# Designing a minibinder against a Kribbella DUF600 protein

The target is a DUF600 family protein from Kribbella, and the sequence used here may be one domain of it. Its binding site combines an exposed strand rich in acidic residues, the face of a neighbouring helix, and nearby loops, including the N-terminal tail.

Target sequence: MSIPDQASLETIGLAMVKGVPEGWAKAVLTVSAVAATMETQLAVEMLDGSVEAGLSIDVEAQMACDDLRDAMYEEGKGTWYNAVFSVTPGDGIEAEFDYDNPPFDGGGTPDLLEDDQRAYPRDAVHLPSWHPSRSE

The starting design is an 85-residue minibinder: HYGGLERLPDRDGRPRWRLPLDRLLEAFVDRIAGLSDAEQDAAKERFFAIMFPAVVAGTGSPEFRRKAARMVALFRERRAERRAR

Predicted structure:
Amino acid sequence: MSIPDQASLETIGLAMVKGVPEGWAKAVLTVSAVAATMETQLAVEMLDGSVEAGLSIDVEAQMACDDLRDAMYEEGKGTWYNAVFSVTPGDGIEAEFDYDNPPFDGGGTPDLLEDDQRAYPRDAVHLPSWHPSRSE
Amino acid sequence: HYGGLERLPDRDGRPRWRLPLDRLLEAFVDRIAGLSDAEQDAAKERFFAIMFPAVVAGTGSPEFRRKAARMVALFRERRAERRAR
Repeated sequence: MSIPDQASLETIGLAMVKGVPEGWAKAVLTVSAVAATMETQLAVEMLDGSVEAGLSIDVEAQMACDDLRDAMYEEGKGTWYNAVFSVTPGDGIEAEFDYDNPPFDGGGTPDLLEDDQRAYPRDAVHLPSWHPSRSE
Repeated sequence: HYGGLERLPDRDGRPRWRLPLDRLLEAFVDRIAGLSDAEQDAAKERFFAIMFPAVVAGTGSPEFRRKAARMVALFRERRAERRAR
């Protein structure tokens, strides 16, 4: 069972709330990763219903996301491709990990996906049907 | 039991976890521990305003106010521990 590292979640959570504007209701960090490539996007939902999207998160938090993905690798089962972290005022951080849907909304190249399979091998039974390594 | 982590019910086969606010507060206090007392006070005030805006505005629920009180208690404990060393 892959248990997320507490220190990584702490780093991510503190970075997500750093600098949020007055009137914020929820911060959501979306992470998509394959091989050595990772995209992070921070969005802040405001109490008035507006969303500040496309925000960046600092390098330390990006490294924490990468460390978390690496640490959550399980032999034969790989690691996650997508994750969502959320924080609301007065609450902690929630994390949700997605092992089955393609990274980058399907924008990952076959080469990157195959590199990821070499770095974080999955047995055939755990490879998603869309994965290029599965057609072998 | 997973230390400070809570396992949440899966969503569509996706594992979910929660790290409680108390752990974020402890991590925050540790990160600012090397700053001067004045810098720590300013950082705590900003962090409090971010995490407990309803308490600052005087509109927070009883649960929200209890969370804020725990943050203040943690800050007080950590200052006392540093000064006792």

Every structure and outcome here comes from prediction, and none from measurement.

At the start, the binder's P15, W17 and L19 form backbone hydrogen bonds with target F97, A95 and I93, pairing the two chains side by side. The binder's first helix lies against the target helix, and its second reaches target V17, V20 and W24. Each mutant is built on and compared with the parent sequence, meaning the best design up to that point.

## The strand and the N-terminal loop

The first mutant is L19→M/I50→F. Binder L19, on the strand, sits against target Q6, L9, E10 and I93, while binder I50, in the second helix, touches target V20 and W24. Predicted affinity is lower, so neither substitution is kept. M19 retains the leucine's partners, but F50 stops packing against target W24, although its backbone hydrogen bond survives. A flexible methionine or a bulky ring may fit less snugly, and either could be responsible.

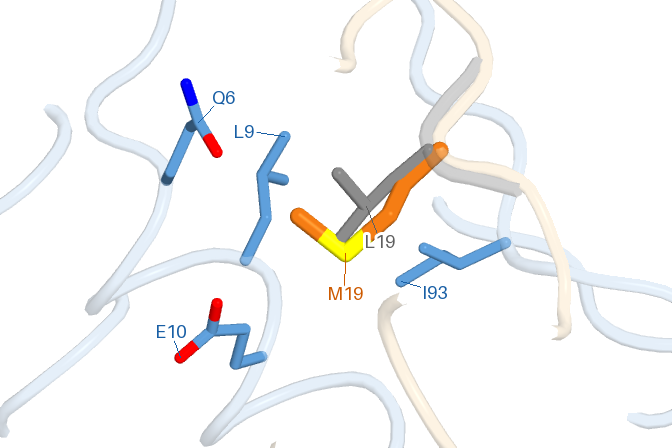
L19→M is shown with the old side chain in gray, the new one in orange, and target Q6, L9, E10 and I93 in blue. Each close-up shows one of several predicted models, with close polar atoms joined by dashes; the text counts only contacts that most of the models share.

Y2→R/W17→Y changes two aromatics near the target's tail. Binder Y2 touches target M1 and I3, and binder W17 covers those residues along with target P4 and F97. The mutant ranks about level with the parent sequence, which stays in place. R2 finds no lasting partner, while Y17 keeps target P4 and F97 and hydrogen-bonds to the backbone of target S2. That bond may offset the smaller ring's lost packing.

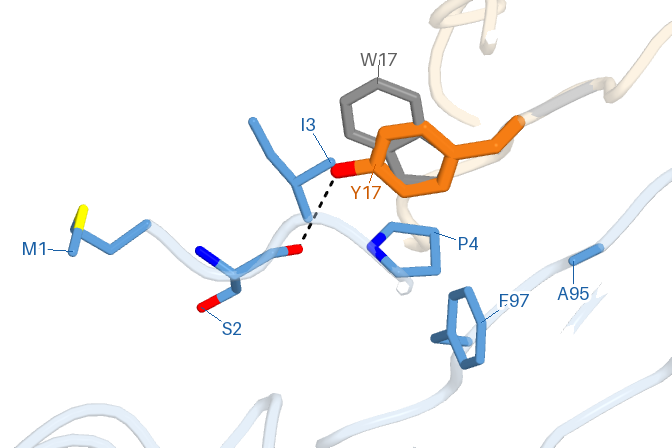
W17→Y appears among target M1, S2, I3, P4, A95 and F97.

L5→I reshapes a binder loop residue that rests on target P4. It is predicted to be tolerated, without a gain, and is not carried forward. I5 touches target Q6 and L9 instead, apparently an even trade. The salt bridge from binder K67 to target D91 also disappears, suggesting that it is dispensable.

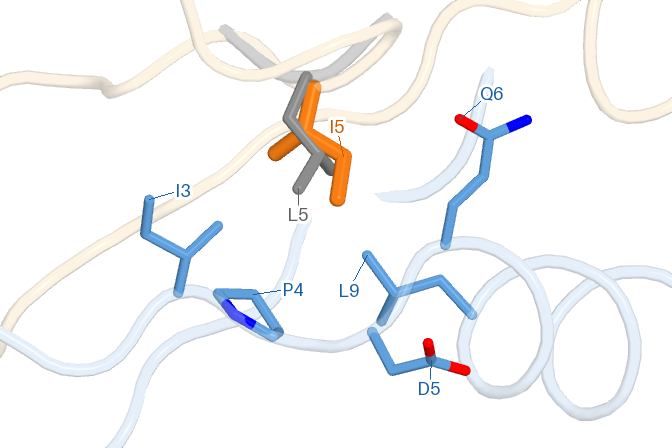
L5→I is drawn beside target I3, P4, D5, Q6 and L9.

## The helices and the edge of the site

A33→S adds a hydroxyl to a first-helix residue that makes no stable contact with the target. Predicted affinity is essentially unchanged, and the parent sequence stands. Serine does not engage the target either, which probably explains the result.

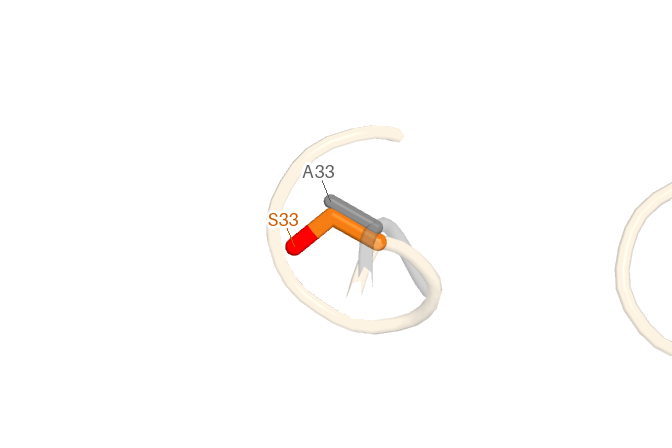
A33→S is shown with no target residue near enough to draw.

In G3→S/F47→Y, binder G3 is a loop residue with no regular partner, and binder F47, in the second helix, leans on target L14. The pair is predicted to bind about as well as the parent sequence and is set aside. S3 stays free and Y47 still meets target L14, so the ring seems able to accommodate a hydroxyl. Elsewhere, binder Y2 leaves the target's tail, and binder R18 switches its salt bridge from target D91 to E94.

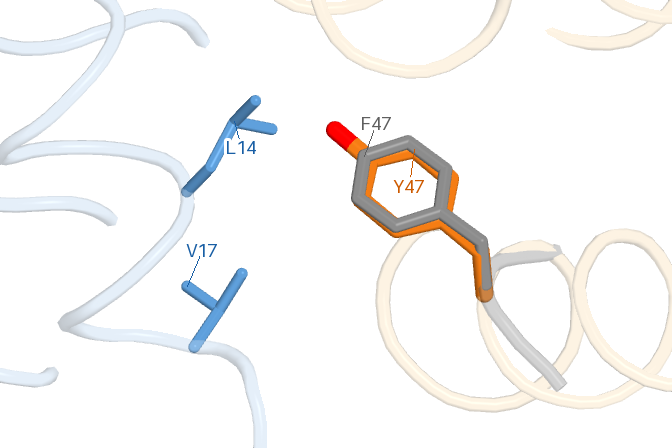
F47→Y is seen next to target L14 and V17.

F64→E puts an acid in the binder's fourth helix, where phenylalanine lies against target P89 and G90. This mutant ranks higher and becomes the parent sequence. E64 has no persistent target contact, and the only gain is between binder R7 and target M1, so the contacts do not readily explain the improvement. One possibility is that a water-friendly side chain suits this part of the binder's fold better.

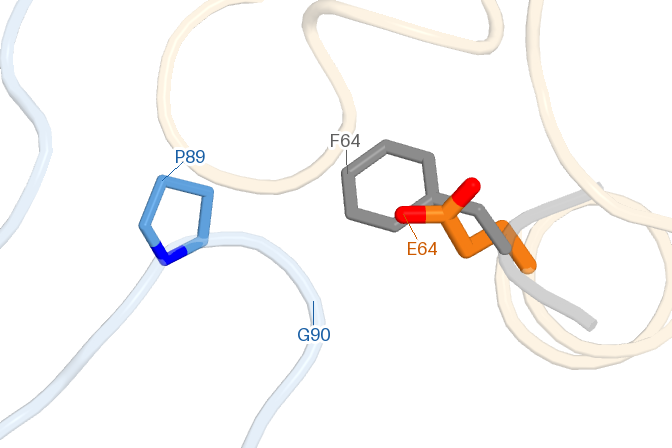
F64→E is shown with target P89 and G90.

## Along the strand and into the hydrophobic patch

Y2→R/W17→Y is now tested with E64 in place. As before, binder Y2 contacts target M1 and I3, and binder W17 contacts target M1, I3, P4 and F97. The ranking hardly moves, and the pair is not adopted. R2 disengages, while Y17 touches target I3, P4 and F97 and bonds to the backbone of target S2. Its backbone pairing with target A95 persists, which may matter more than ring size.

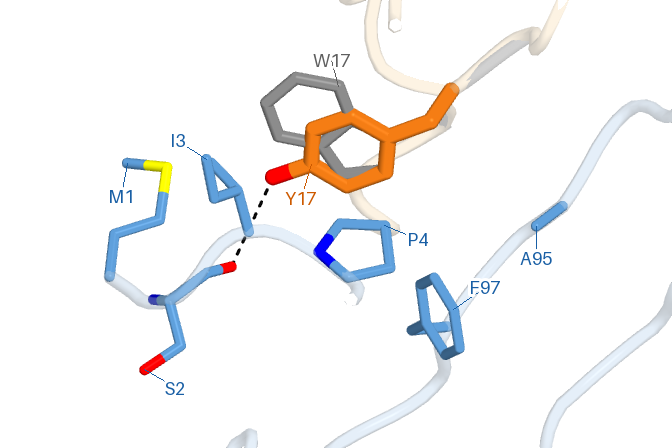
W17→Y is drawn with target M1, S2, I3, P4, A95 and F97.

R16→Q/M51→S alters two separate regions. Binder R16, on the strand, forms a salt bridge with target E94 and touches E96. Binder M51, ending the second helix, nestles against target V17 and W24. The mutant is predicted to bind worse and is dropped. Q16 loses the salt bridge, and S51 keeps only a backbone hydrogen bond to target G90. Binder I50 also lets go of target V20. Serine is probably too small and polar for this hydrophobic patch, though the pair alone cannot separate that effect from the lost charge.

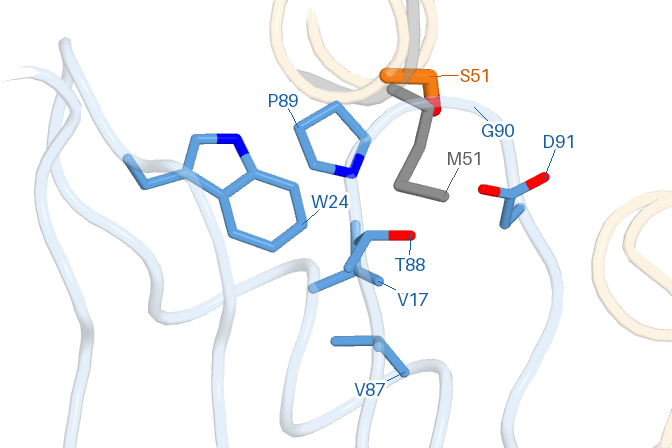
M51→S appears with target V17, W24 and the stretch from V87 to D91.

L8→V/R16→L changes two neighbours of target E94: binder L8 packs against it, and binder R16 pairs with its charge. The combination is predicted to be tolerated, leaving the parent sequence as it is. V8 loses contact and L16 touches only target E96. The binder also loses R11's salt bridge to target E96 and P15's backbone bond to target F97. Since R16's bridge can go without evident cost here, M51→S is the likelier cause of the previous decline.

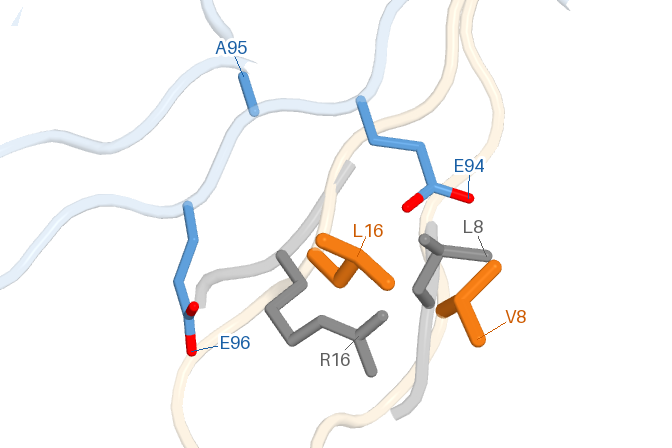
L8→V/R16→L is shown along target E94, A95 and E96.

W17→Y alone replaces the binder tryptophan that spans target M1, I3, P4 and F97. Predicted affinity holds steady, and tryptophan is retained. Tyrosine gives up target M1 and I3 but again bonds to the backbone of target S2. Either aromatic appears adequate, with no help needed from binder position 2.

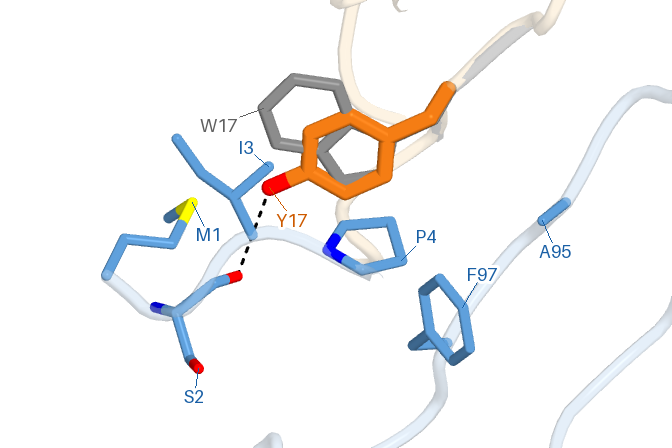
W17→Y is viewed against target M1 through P4, A95 and F97.

## The helical face and the outlying loops

A27→P/F28→D changes adjacent residues of the binder's first helix, where A27 touches target E10 and F28 touches target L14. Predicted affinity is far lower, and the mutant is discarded. P27 still meets target E10, but D28 has no stable partner. Binder L19 loses target E10, binder F47 loses target L14, and binder R31 loses its salt bridge to target E60. Proline tends to disrupt helices, and aspartate is a poor match for a leucine surface, so either or both may unsettle this face.

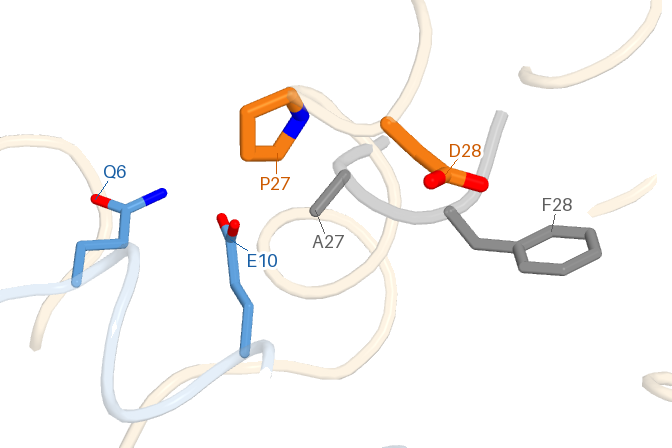
A27→P/F28→D is shown near target Q6 and E10, with the old binder overlaid on the new pose.

I50→T places a smaller, more polar residue where the binder meets target V20 and W24. It ranks alongside the parent sequence and is not taken up. T50 loses target V20 but keeps both the packing and the backbone hydrogen bond with target W24. Considered with the earlier F50, this hints that the tryptophan is the more important partner.

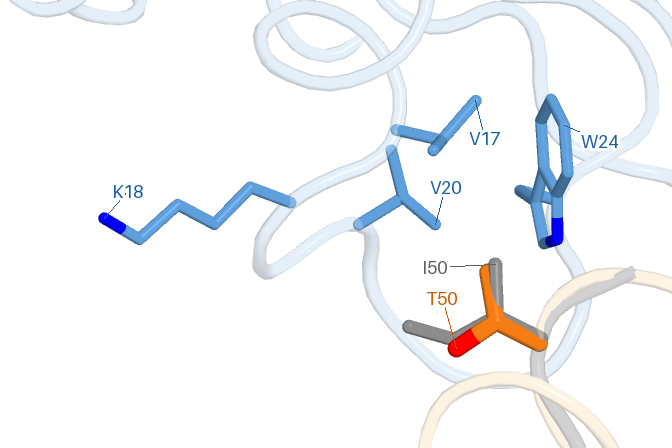
I50→T is drawn with target V17, K18, V20 and W24.

Y2→R on its own removes the binder ring that touches target M1 and I3. The substitution is predicted to be neutral, so tyrosine stays. R2 again makes no lasting contact, while binder L5 picks up target Q6. Position 2 seems to contribute little.

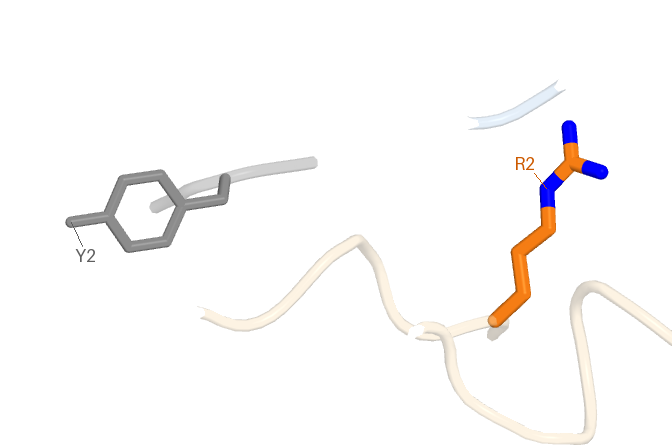
Y2→R is shown with the old binder superimposed on the new pose and no target residue within drawing range.

L19→F/F47→V enlarges one binder side chain and shrinks another. L19 contacts target Q6, L9, E10 and I93, and F47 contacts target L14. Together the substitutions are predicted to be damaging, and they are rejected. F19 keeps its backbone pairing but loses target L9, V47 falls out of contact, and binder L24 shifts from target G92 toward G13 and L14. The ring may fit poorly at 19, or valine may leave a gap at 47.

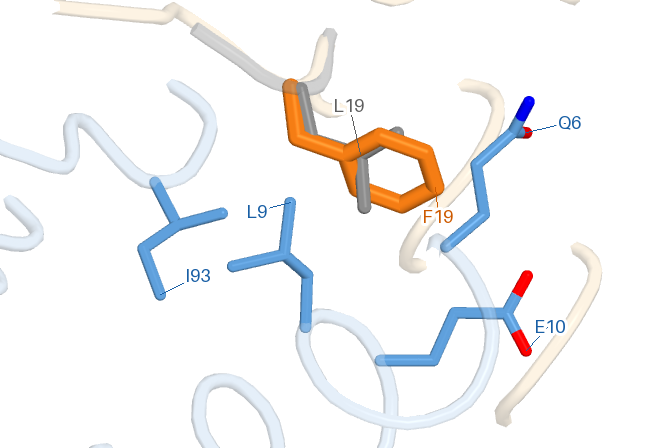
L19→F appears among target Q6, L9, E10 and I93.

T59→R adds a positive charge at a binder loop position that has no consistent target contact. Predicted affinity stays about the same, and threonine is kept. R59 finds no partner either, suggesting that a positive charge needs suitable placement even against an acidic target.

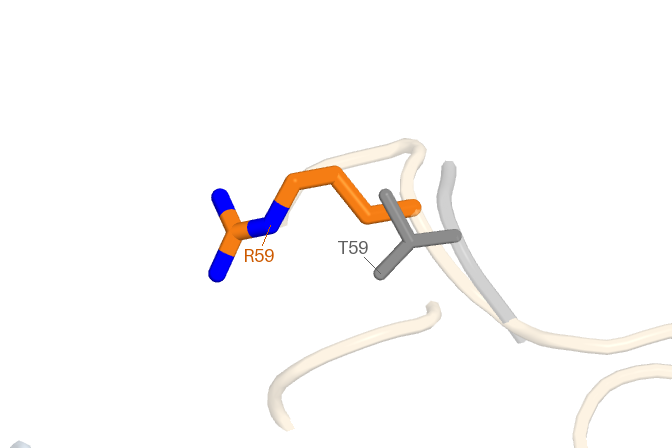
T59→R is pictured with no target residue close by.

## Around the target's N-terminal helix

L24→M/A27→K lengthens two side chains in the binder's first helix. L24 touches target E10 and G92, and A27 touches target E10. The mutant is predicted to bind better and becomes the parent sequence, with E64 retained. M24 reaches target G13, L14, G92 and I93, while K27 lies along target E10 and L14 and forms a salt bridge with E10. Binder R23 also gains a hydrogen bond to target Q6 and contact with E10. Fuller packing and complementary charge are both plausible causes, but neither substitution is tested alone.

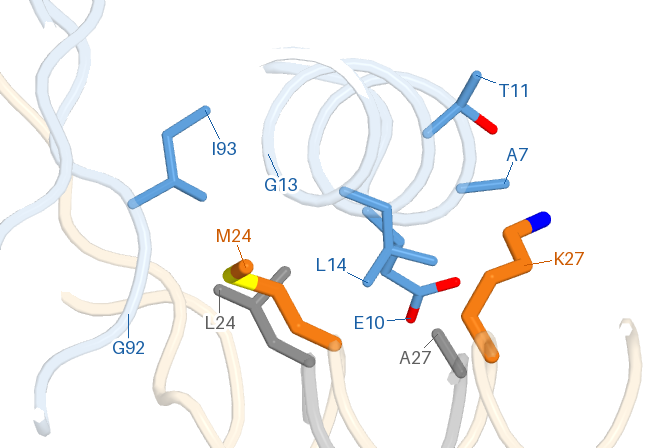
L24→M/A27→K is shown with target A7, E10, T11, G13, L14, G92 and I93.

In L5→H/F47→L, binder L5 starts against target P4 and Q6, while binder F47 now only grazes target L14. This mutant ranks far lower and is not kept. H5 touches target I3, P4 and Q6 and bonds to the backbone of P4, and L47 just brushes target V17. Binder R23 loses its bond to target Q6 and its packing and salt bridge with target E10, although binder E26 gains a bond to Q6. These mixed changes do not clearly explain so large a fall. The loss of R23's contacts may matter, or the ring at 47 may support the binder's own helices.

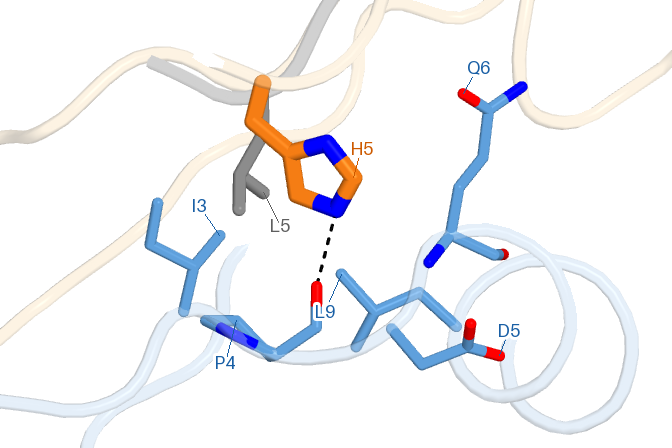
L5→H is seen beside target I3, P4, D5, Q6 and L9.

M24→L/M51→F replaces two binder methionines. M24 contacts target G13, L14, G92 and I93, and M51 contacts target V17 and W24. The pair is predicted to be tolerated but does not displace the parent sequence. L24 touches target E10, G13 and G92, and F51 packs against target V17 and V87 while keeping its backbone bond to target G90. Binder K27 loses its salt bridge. Thus neither that bridge nor M24 appears essential, unless F51 compensates for their loss.

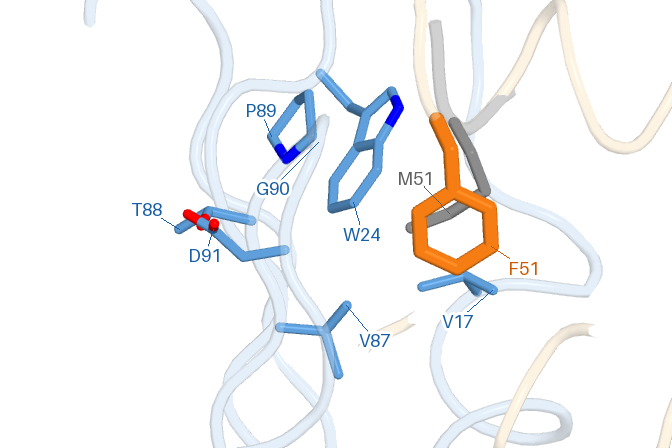
M51→F is drawn with target V17, W24 and V87 through D91.

## The interface as a whole

The best design carries L24→M/A27→K/F64→E. It ranks far higher than the start, and its interface is predicted with confidence.

Final sequence: HYGGLERLPDRDGRPRWRLPLDRMLEKFVDRIAGLSDAEQDAAKERFFAIMFPAVVAGTGSPEERRKAARMVALFRERRAERRAR

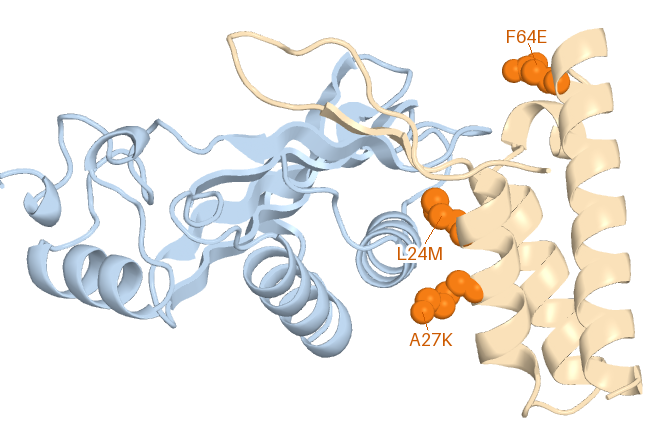
The whole final complex has the target in pale blue, the binder in pale orange, and side chains that differ from the start as orange spheres.

The predictions favor a binder that pairs its backbone with the target strand from I93 to F97. Binder position 17 accepts tryptophan or tyrosine. Leucine is the safest choice at 19, since methionine and phenylalanine each appear in a lower-ranking pair. Binder arginines 11, 14, 16 and 18 complement target E94, E96 and D98, though not every salt bridge is needed.

Against the target helix, the favored combination is methionine at binder 24, lysine at 27 and phenylalanine at 28, with binder R23 also facing target E10. The patch around target V17 and W24 appears to want a large hydrophobic residue at binder 51, while 50 accepts isoleucine or threonine. An aromatic is the safer choice at binder 47, and glutamate is preferred over phenylalanine at 64. The substitutions tried at binder 2, 3, 8, 33 and 59 make little difference.

The predictions argue against proline at binder 27 with aspartate at 28, histidine at 5 with leucine at 47, and probably a small polar residue at 51. Each of these warnings comes from paired substitutions, so it applies most firmly to the combination tested.